The target was the UPF0102 protein EYP82_06260 from Aquificota.

Target sequence: MNKRKIGIQKENLAVNYLKNKGYKIIKQNFYTKYGEIDIIAKNKDTLVFIEVRSKSYNKFGTPEETINKTKQRKIINTAKIFLKNYNLDFEEIRFDVIAIFEENINHIENAFHLE

Starting nanobody binder, numbered sequentially along the chain: QVQLVESGGGLVQAGGSLRLSCAASGSISSLDSMGWYRQAPGKQRELVAVISSGGSTKYADSVEGRSTISSDNAKNTVYLQLSSLKPEDTAVYYCNAYKVGRGRPRVNTYYWGQGTQVTVSS

Here is the predicted structure of the unmutated complex.
């Protein structure tokens, strides 16, 4: 199975999980010249920007090596562009990570914050 | 959904003490553990202390003997008592909660608070 097909399978698993938890999917694979966001979803009044990772992120049994600061900044800047271009009704924003290893999902809510 | 709100941070002199509080709300009846992590500028976030729903505790070596984690289940609040504070304890302290999943796919969920600043001056 090629890497692109595996990445699509992981993203679909994340989307299905989010839908089952009551999230409404707004956008997938939102690209700008500054970066990309894998999933943008809404959970009640919270707009959630989600990075999906296909590697075990939690190899040592701790709940988080967060994504590196360079990647965080790219996601944040891309989210700002999304917010400028889309007029959605929300009260909060949140940045999450969904790490998938085999078929296990680690969902990290509030993985990082706006500066 | 679980919301975590930290409080109790601030400025303290070396050798002093602080008590941090983390109030949890939302779907909290199934949480498996709560705990505290900290992140100093330019460093990775590290474990400070964790308490399980069964009451078992674990501490990082750097704070063992100087910290106590406890819970008040009636208030859904976890406390971290820090004593004999050192300048190297200066960091943003984050509350964390963890829920182990049991379905297929198995989903483990981690919740983070916004953090509270602790500053230890010499």
């Amino acid at each position: 199975m090629n890497k692109r097909k595996i990445g699509i399978q992981k993203e679909n698993l994340a989307v299905n999980y989010l839908k089952n938890k009551g999230y409404k999917i707004i956008k997938q694979n939102f690209y700008t010249k500054y970066g990309e966001i894998d999933i943008i979803a809404k959970n009640k009044d919270t707009l959630v920007f989600i990075e999906v990772r296909s590697k075990s992120y939690n190899k040592f049994g701790t709940p988080e090596e967060t994504i590196n600061k360079t990647k965080q900044r790219k996601i944040i800047n891309t989210a700002k562009i999304f917010l400028k271009n889309y007029n959605l009704d929300f009260e909060e924003i949140r940045f999450d990570v969904i790490a998938i290893f085999e078929e296990n999902i680690n969902h990290i809510e509030n993985a990082f914050h706006l500066e | 959904q679980v919301q975590l709100v930290e409080s109790g941070g601030g400025l303290v002199q070396a050798g002093g003490s602080l008590r941090l509080s983390c109030a949890a709300s939302g779907s909290i009846s199934s949480l498996d553990s709560m705990g505290w992590y900290r992140q100093a500028p330019g460093k990775q976030r590290e474990l400070v202390a964790v308490i399980s729903s069964g009451g078992s505790t674990k501490y990082a070596d750097s704070v063992e003997g100087r910290s106590t984690i406890s819970s008040d289940n009636a208030k859904n609040t976890v406390y971290l008592q820090l004593s004999s504070l050192k300048p190297e304890d200066t960091a943003v302290y984050y509350c964390n909660a963890y829920k182990v999943g049991r379905g297929r796919p198995r989903v483990n969920t981690y919740y983070w608070g916004q953090g509270t600043q602790v500053t230890v001056s010499s």

All structures and binding effects here are model predictions, and experiments might show something different.

The first step made the mutation S33→Y in the binder's CDR1, where the small serine had no lasting contact with the target. The mutant was predicted to outbind the starting design by a wide margin and became the reference, the design on which further mutations were built and judged. Y33 hydrogen-bonded to target K59 and lay against both K59 and F60. Binder Y37 also gained a hydrogen bond to the F60 backbone, while binder V50 met F60 and binder Y98 met K59. The long aromatic side chain probably bridged a gap and drew this target loop against the nanobody.

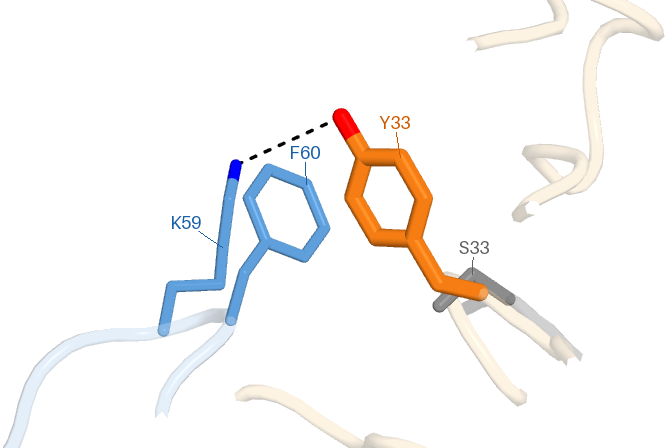
S33→Y beside target K59 and F60, with the old side chain in gray, the new one in orange and target residues in blue. Each close-up shows one of several predicted models, with close polar atoms joined by dashes; the text follows the consensus of the predictions, so the two can differ.

The second step paired R104→S with V107→Q in CDR3. R104 had made no regular contact, whereas V107 rested against target Y17 and I105. With both mutations, the binder likely ranked far below the reference, and they were dropped. No reliable binding position emerged. A polar amide may have suited the hydrophobic patch poorly, although the loss could not be assigned to either mutation alone.

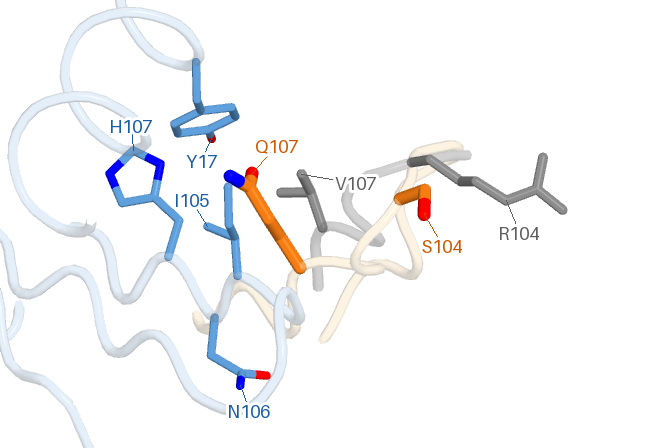
R104→S and V107→Q laid onto the earlier design's pose, near target Y17, I105, N106 and H107.

The third step made N108→Q in CDR3. The asparagine had formed backbone hydrogen bonds with target I105 and H107, pairing as one strand does with another, and also hydrogen-bonded to target N106. The binder's predicted grip was greatly loosened, and asparagine stayed. The mutant's placement was uncertain. Glutamine keeps the amide but holds it one carbon farther out, which may have spoiled the fit beside the paired backbones.

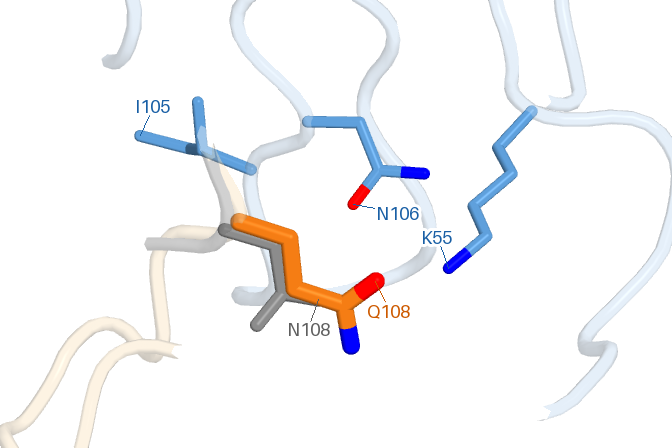
N108→Q with target K55, I105 and N106.

The fourth step introduced K99→Y at a CDR3 position that had no consistent contact with the target. Computed affinity declined steeply from the reference, so the mutation was discarded. The complex was too uncertain to interpret, and no lost contact explained the result. A bulky ring might have disturbed the shape of the loop itself.

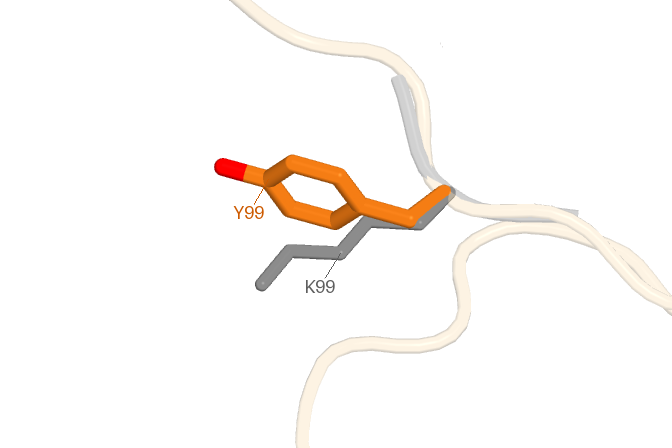
K99→Y, with no target residue close enough to be drawn.

The fifth step combined Y33→R with Y110→D. Binder Y33 had engaged target K59 and F60. Binder Y110, in CDR3, had touched target Y57, K59, N106 and I108, hydrogen-bonded to N106, and paired its backbone with H107 and E109. The double mutant was predicted to underperform the reference badly and was set aside. It found no dependable pose. Both mutations replaced a broad ring with a charged group, and arginine may have been repelled by K59, but their effects could not be separated.

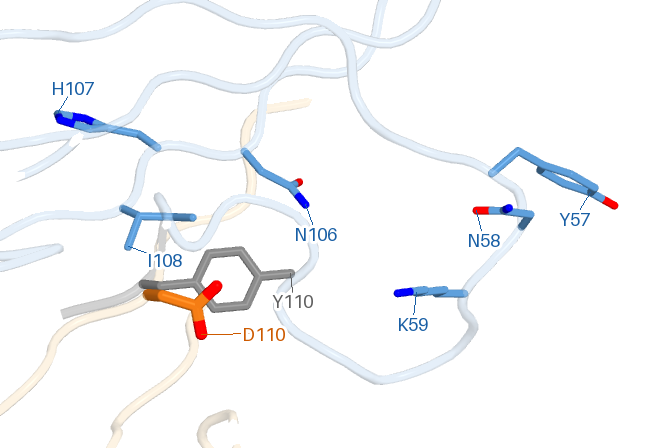
Y110→D among target Y57, N58, K59, N106, H107 and I108.

The sixth step tested V107→M, changing the binder residue that sat against target Y17 and I105. With methionine, the binder was expected to rank far below the reference, which kept its valine. No trustworthy complex was obtained. Since methionine is also nonpolar, hydrophobicity alone seemed insufficient. Valine branches at its β-carbon and favors an extended backbone, a property that may have mattered in the middle of a paired strand.

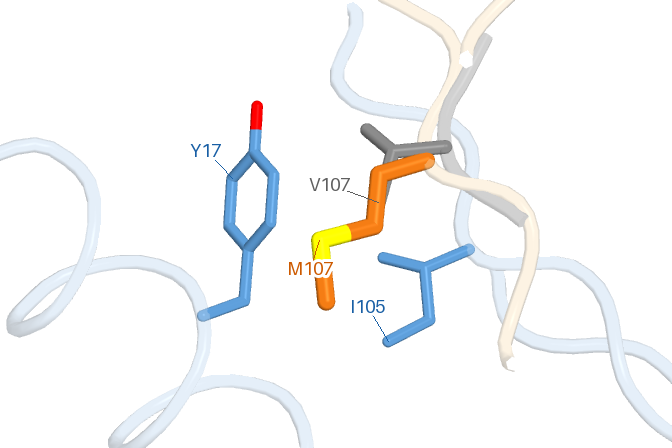
V107→M next to target Y17 and I105.

In the seventh step, Y33→P replaced the binder tyrosine that hydrogen-bonded to target K59 and covered F60. The modelled hold on the target weakened sharply, and the mutation was not kept. The binding arrangement could no longer be defined. Proline has neither the reach nor the hydroxyl of tyrosine, and its constrained backbone may also have distorted CDR1.

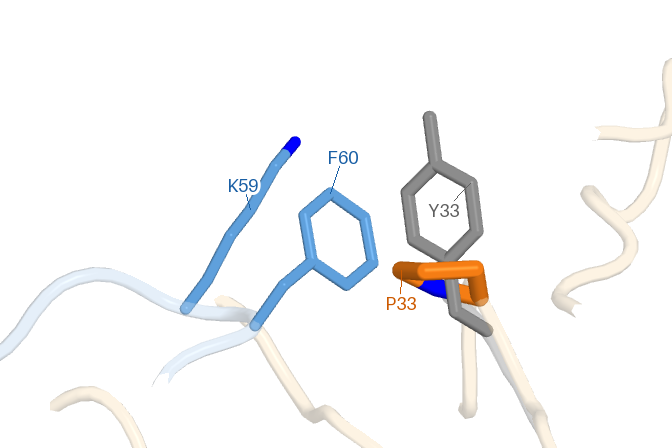
Y33→P facing target K59 and F60.

The eighth step made Y98→F at the base of CDR3, where the tyrosine leaned on target K59. Predicted affinity fell far short of the reference, and tyrosine was retained. The mutant could not be placed with any certainty. Only a hydroxyl had been removed, and it had formed no identified hydrogen bond with the target, so the contacts did not account for so large a loss.

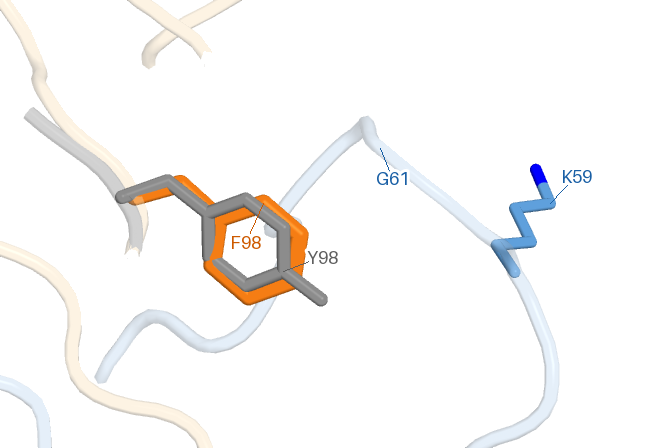
Y98→F near target K59 and G61.

The ninth step tried Y33→L, exchanging the ring that lay against target K59 and F60 for an aliphatic side chain. This binder was predicted to underperform the reference by a large margin and was abandoned. Its position on the target remained unresolved. Leucine could in principle offer F60 a nonpolar surface, but it is shorter than tyrosine and its side chain cannot hydrogen-bond to K59.

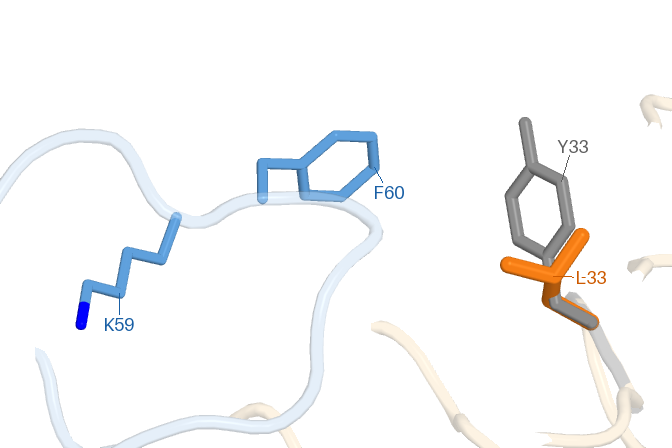
Y33→L alongside target K59 and F60.

The tenth step made Y33→F, keeping the ring that touched target K59 and F60 while removing its hydroxyl. With phenylalanine, the binder likely ranked far beneath the reference, so Y33 remained. No credible pose was found. This was the closest comparison with tyrosine, and it suggested that the hydrogen bond to K59 was an important part of what Y33 contributed.

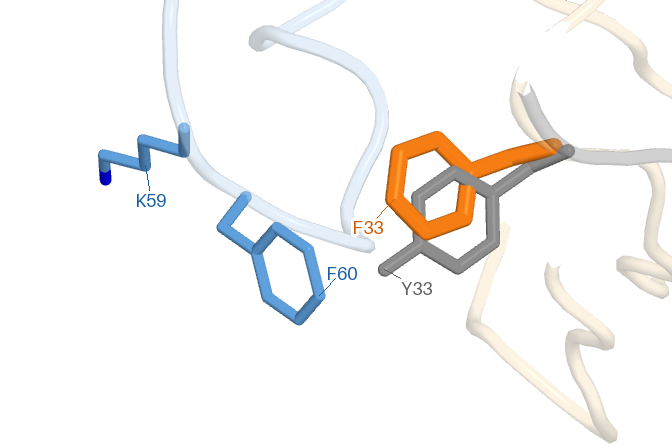
Y33→F with target K59 and F60.

The eleventh step altered CDR3 by T109→V. The threonine had lain against target H107 and E109. The computed grip became much looser, and the mutation was rejected. The modelled complex was unreliable. Valine has nearly the same shape as threonine but carries a methyl in place of the hydroxyl, so the likeliest inference was that a polar group better suited these histidine and glutamate neighbors.

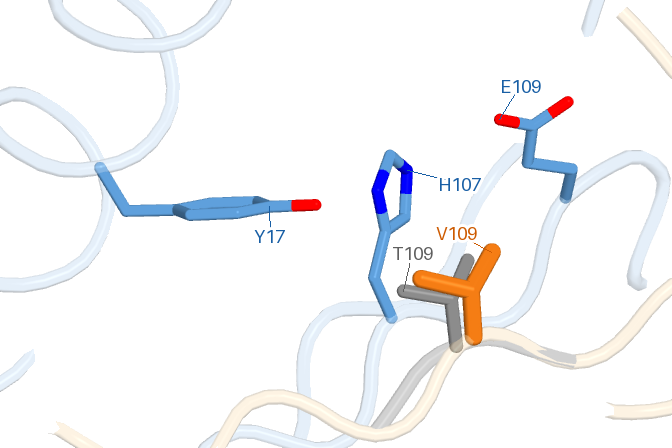
T109→V near target Y17, H107 and E109.

The twelfth step introduced Y98→R in place of the binder ring that contacted target K59. Modelled affinity showed a large decline, leaving the reference unchanged. No well-defined pose resulted. Arginine would have brought a positive charge close to the lysine, and repulsion was a plausible cause, though it could not explain the earlier loss with neutral phenylalanine.

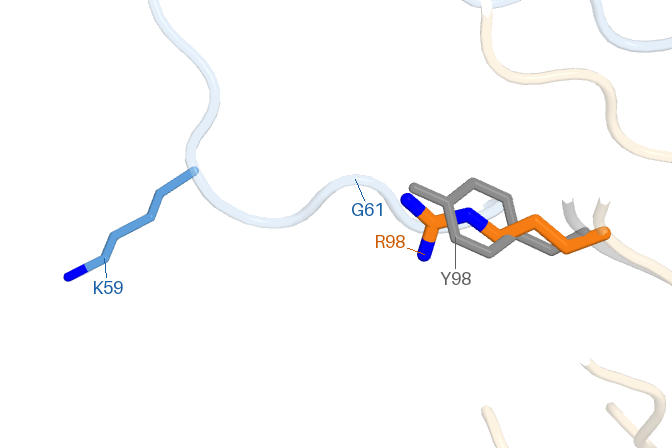
Y98→R beside target K59 and G61.

The thirteenth step made Y98→I, again replacing the tyrosine that rested on target K59. The mutant was predicted to outbind the reference and took its place, now carrying Y33 and I98. Isoleucine preserved the contact with K59 and added one with target F60. Its compact, branched shape may have let the target loop settle closer than a ring or a long charged chain allowed. Why tyrosine had been tolerated when phenylalanine was not remained unclear.

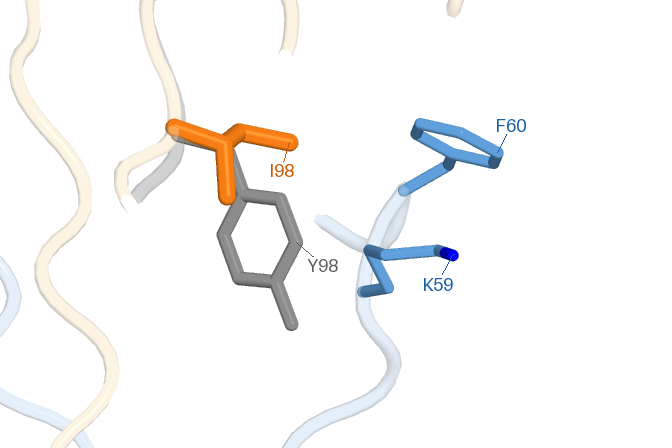
Y98→I against target K59 and F60.

The fourteenth step joined V107→R with Y111→H in CDR3. V107 had contacted target Y17 and I105, and Y111 had lain against target E109. With this pair, the binder was expected to rank far below the new reference, and neither mutation was adopted. Its placement was doubtful. Arginine, like glutamine and methionine, is long and lacks a β-branch, and its charge probably suited the hydrophobic patch poorly. The smaller ring at 111 could also have contributed.

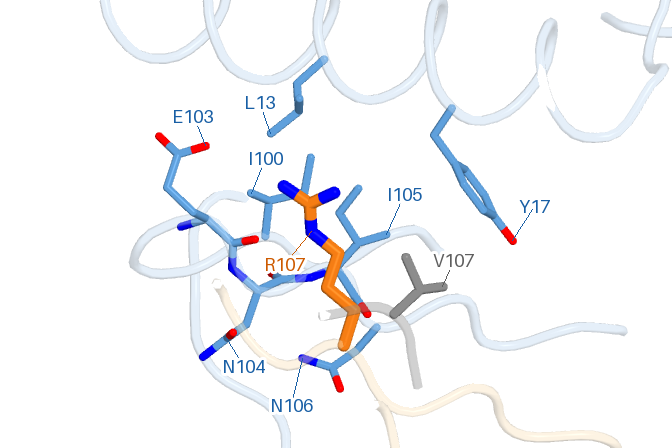
V107→R laid onto the earlier design's pose, with target residues including L13, Y17, I100 and I105.

The fifteenth step changed two CDR3 residues through R106→N and N108→S. The backbone of binder R106 had bonded to target I105, while binder N108 paired with I105 and H107 and hydrogen-bonded to N106. The predicted grip slackened greatly, and both mutations were discarded. No convincing complex formed in the prediction. Backbone bonds can in principle survive such substitutions, but serine may have been too short to stand in for asparagine. The share due to R106→N was unknown.

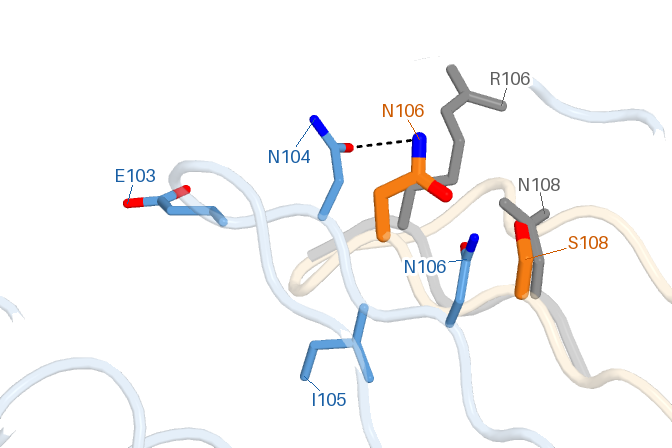
R106→N and N108→S along target E103, N104, I105 and N106.

The sixteenth step combined V100→E with V107→I in CDR3. V100 had only grazed target K59, and V107 had sat against target Y17 and I105. Predicted affinity improved over the reference, and this design became the new one. E100 formed a salt bridge with K59, while I107 kept both of the valine's contacts. In addition, binder R104 gained contact and a salt bridge with target E103, and binder R106 gained a backbone hydrogen bond to the same residue. Glutamate plausibly complemented the lysine's charge, and isoleucine added bulk while preserving the β-branch. Neither was tested alone, so the credit belonged to the pair.

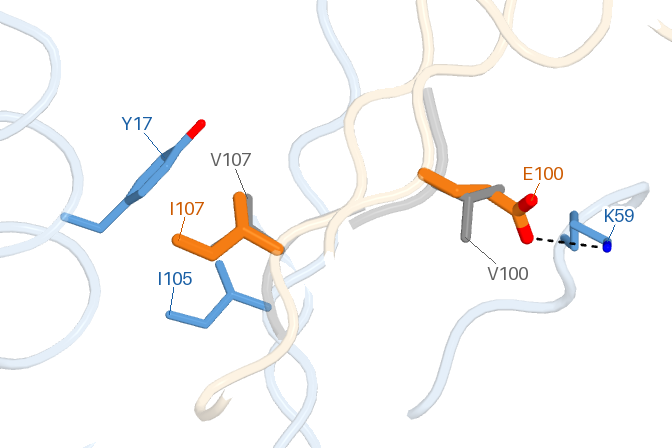
V100→E and V107→I with target Y17, K59 and I105.

The seventeenth step made N108→L, replacing the binder residue that paired with target I105 and H107 and hydrogen-bonded to N106. The mutant was computed to underperform the reference severely and was not retained. Its pose could not be trusted. Leucine resembles asparagine in size but has no polar tip. Together with the glutamine and serine variants, this suggested a need for an amide at just the right distance from the backbone.

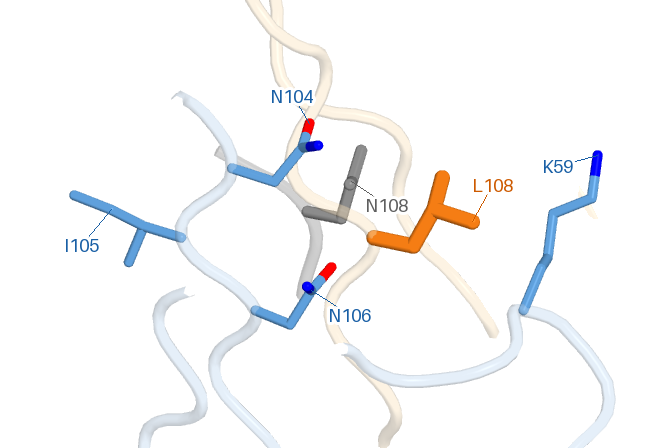
N108→L laid onto the earlier design's pose, near target K59, N104, I105 and N106.

The eighteenth step paired Y33→W with Y110→N. Both binder tyrosines had touched target K59, with Y33 also hydrogen-bonding to it and contacting F60, and Y110 reaching Y57, N106 and I108 from the paired strand. With these mutations, the binder likely ranked far below the reference, which stood. W33 still met F60 but no longer engaged K59. Binder N110 kept the backbone bonds to target H107 and E109, the hydrogen bond to N106 and the contact with I108, yet lost its close fit against Y57, K59 and N106. Binder R104 also ceased to lie against target E103. Strand pairing evidently could not compensate for the weaker hold around K59, although neither mutation could be singled out.

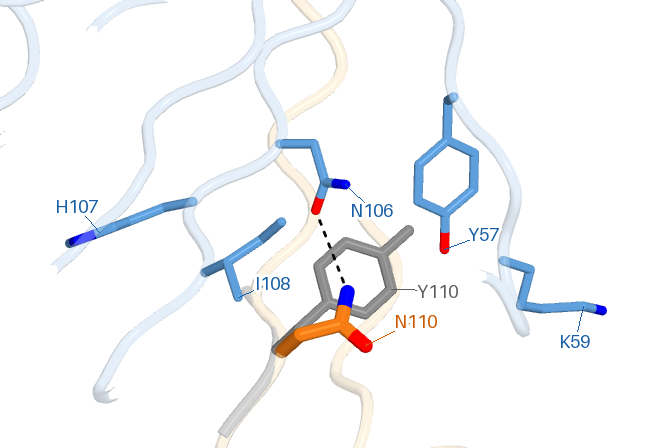
Y110→N among target Y57, K59, N106, H107 and I108.

The best design overall came from the sixteenth step and carried S33→Y, Y98→I, V100→E and V107→I. It was predicted to bind far better than the starting nanobody, with a confidently modelled interface.

Final sequence: QVQLVESGGGLVQAGGSLRLSCAASGSISSLDYMGWYRQAPGKQRELVAVISSGGSTKYADSVEGRSTISSDNAKNTVYLQLSSLKPEDTAVYYCNAIKEGRGRPRINTYYWGQGTQVTVSS

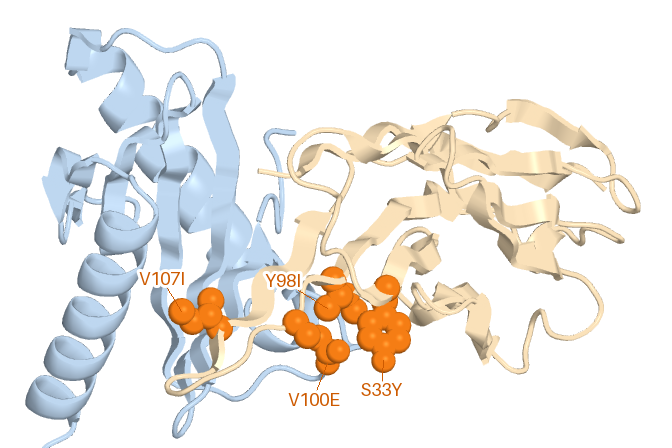
The final complex, with the target in pale blue, the binder in pale orange and the side chains that differ from the start as orange spheres.

The predictions favored a binder that held two parts of this target together. The first was the loop bearing K59 and F60. It was best served by tyrosine at binder position 33, offering both a ring and a hydroxyl, by a compact, branched hydrophobic residue at 98 and, on the evidence of a paired mutation, by glutamate at 100. Binder Y37 and V50 completed the surroundings of F60.

The second was the target stretch from E103 to N110, which paired with the backbone of CDR3 and the adjoining W112. Here the predictions favored β-branched isoleucine or valine at binder 107 against target Y17 and I105, asparagine at 108 and polar threonine at 109. The best design also kept Y110, whose ring spanned both sites, and R104 opposite target E103. Framework contacts, untested by mutation, joined binder R45 to target T62, P63 and E64, Q1 to target R94, and Q114 to target H113.

The predictions disfavored every tested replacement of binder Y33 or N108, long side chains at 107, positive charge near target K59, phenylalanine at 98 and tyrosine at 99. Even the removal of one hydroxyl or the addition of one carbon could bring a large predicted loss, so chemical similarity alone was a poor guide at this interface.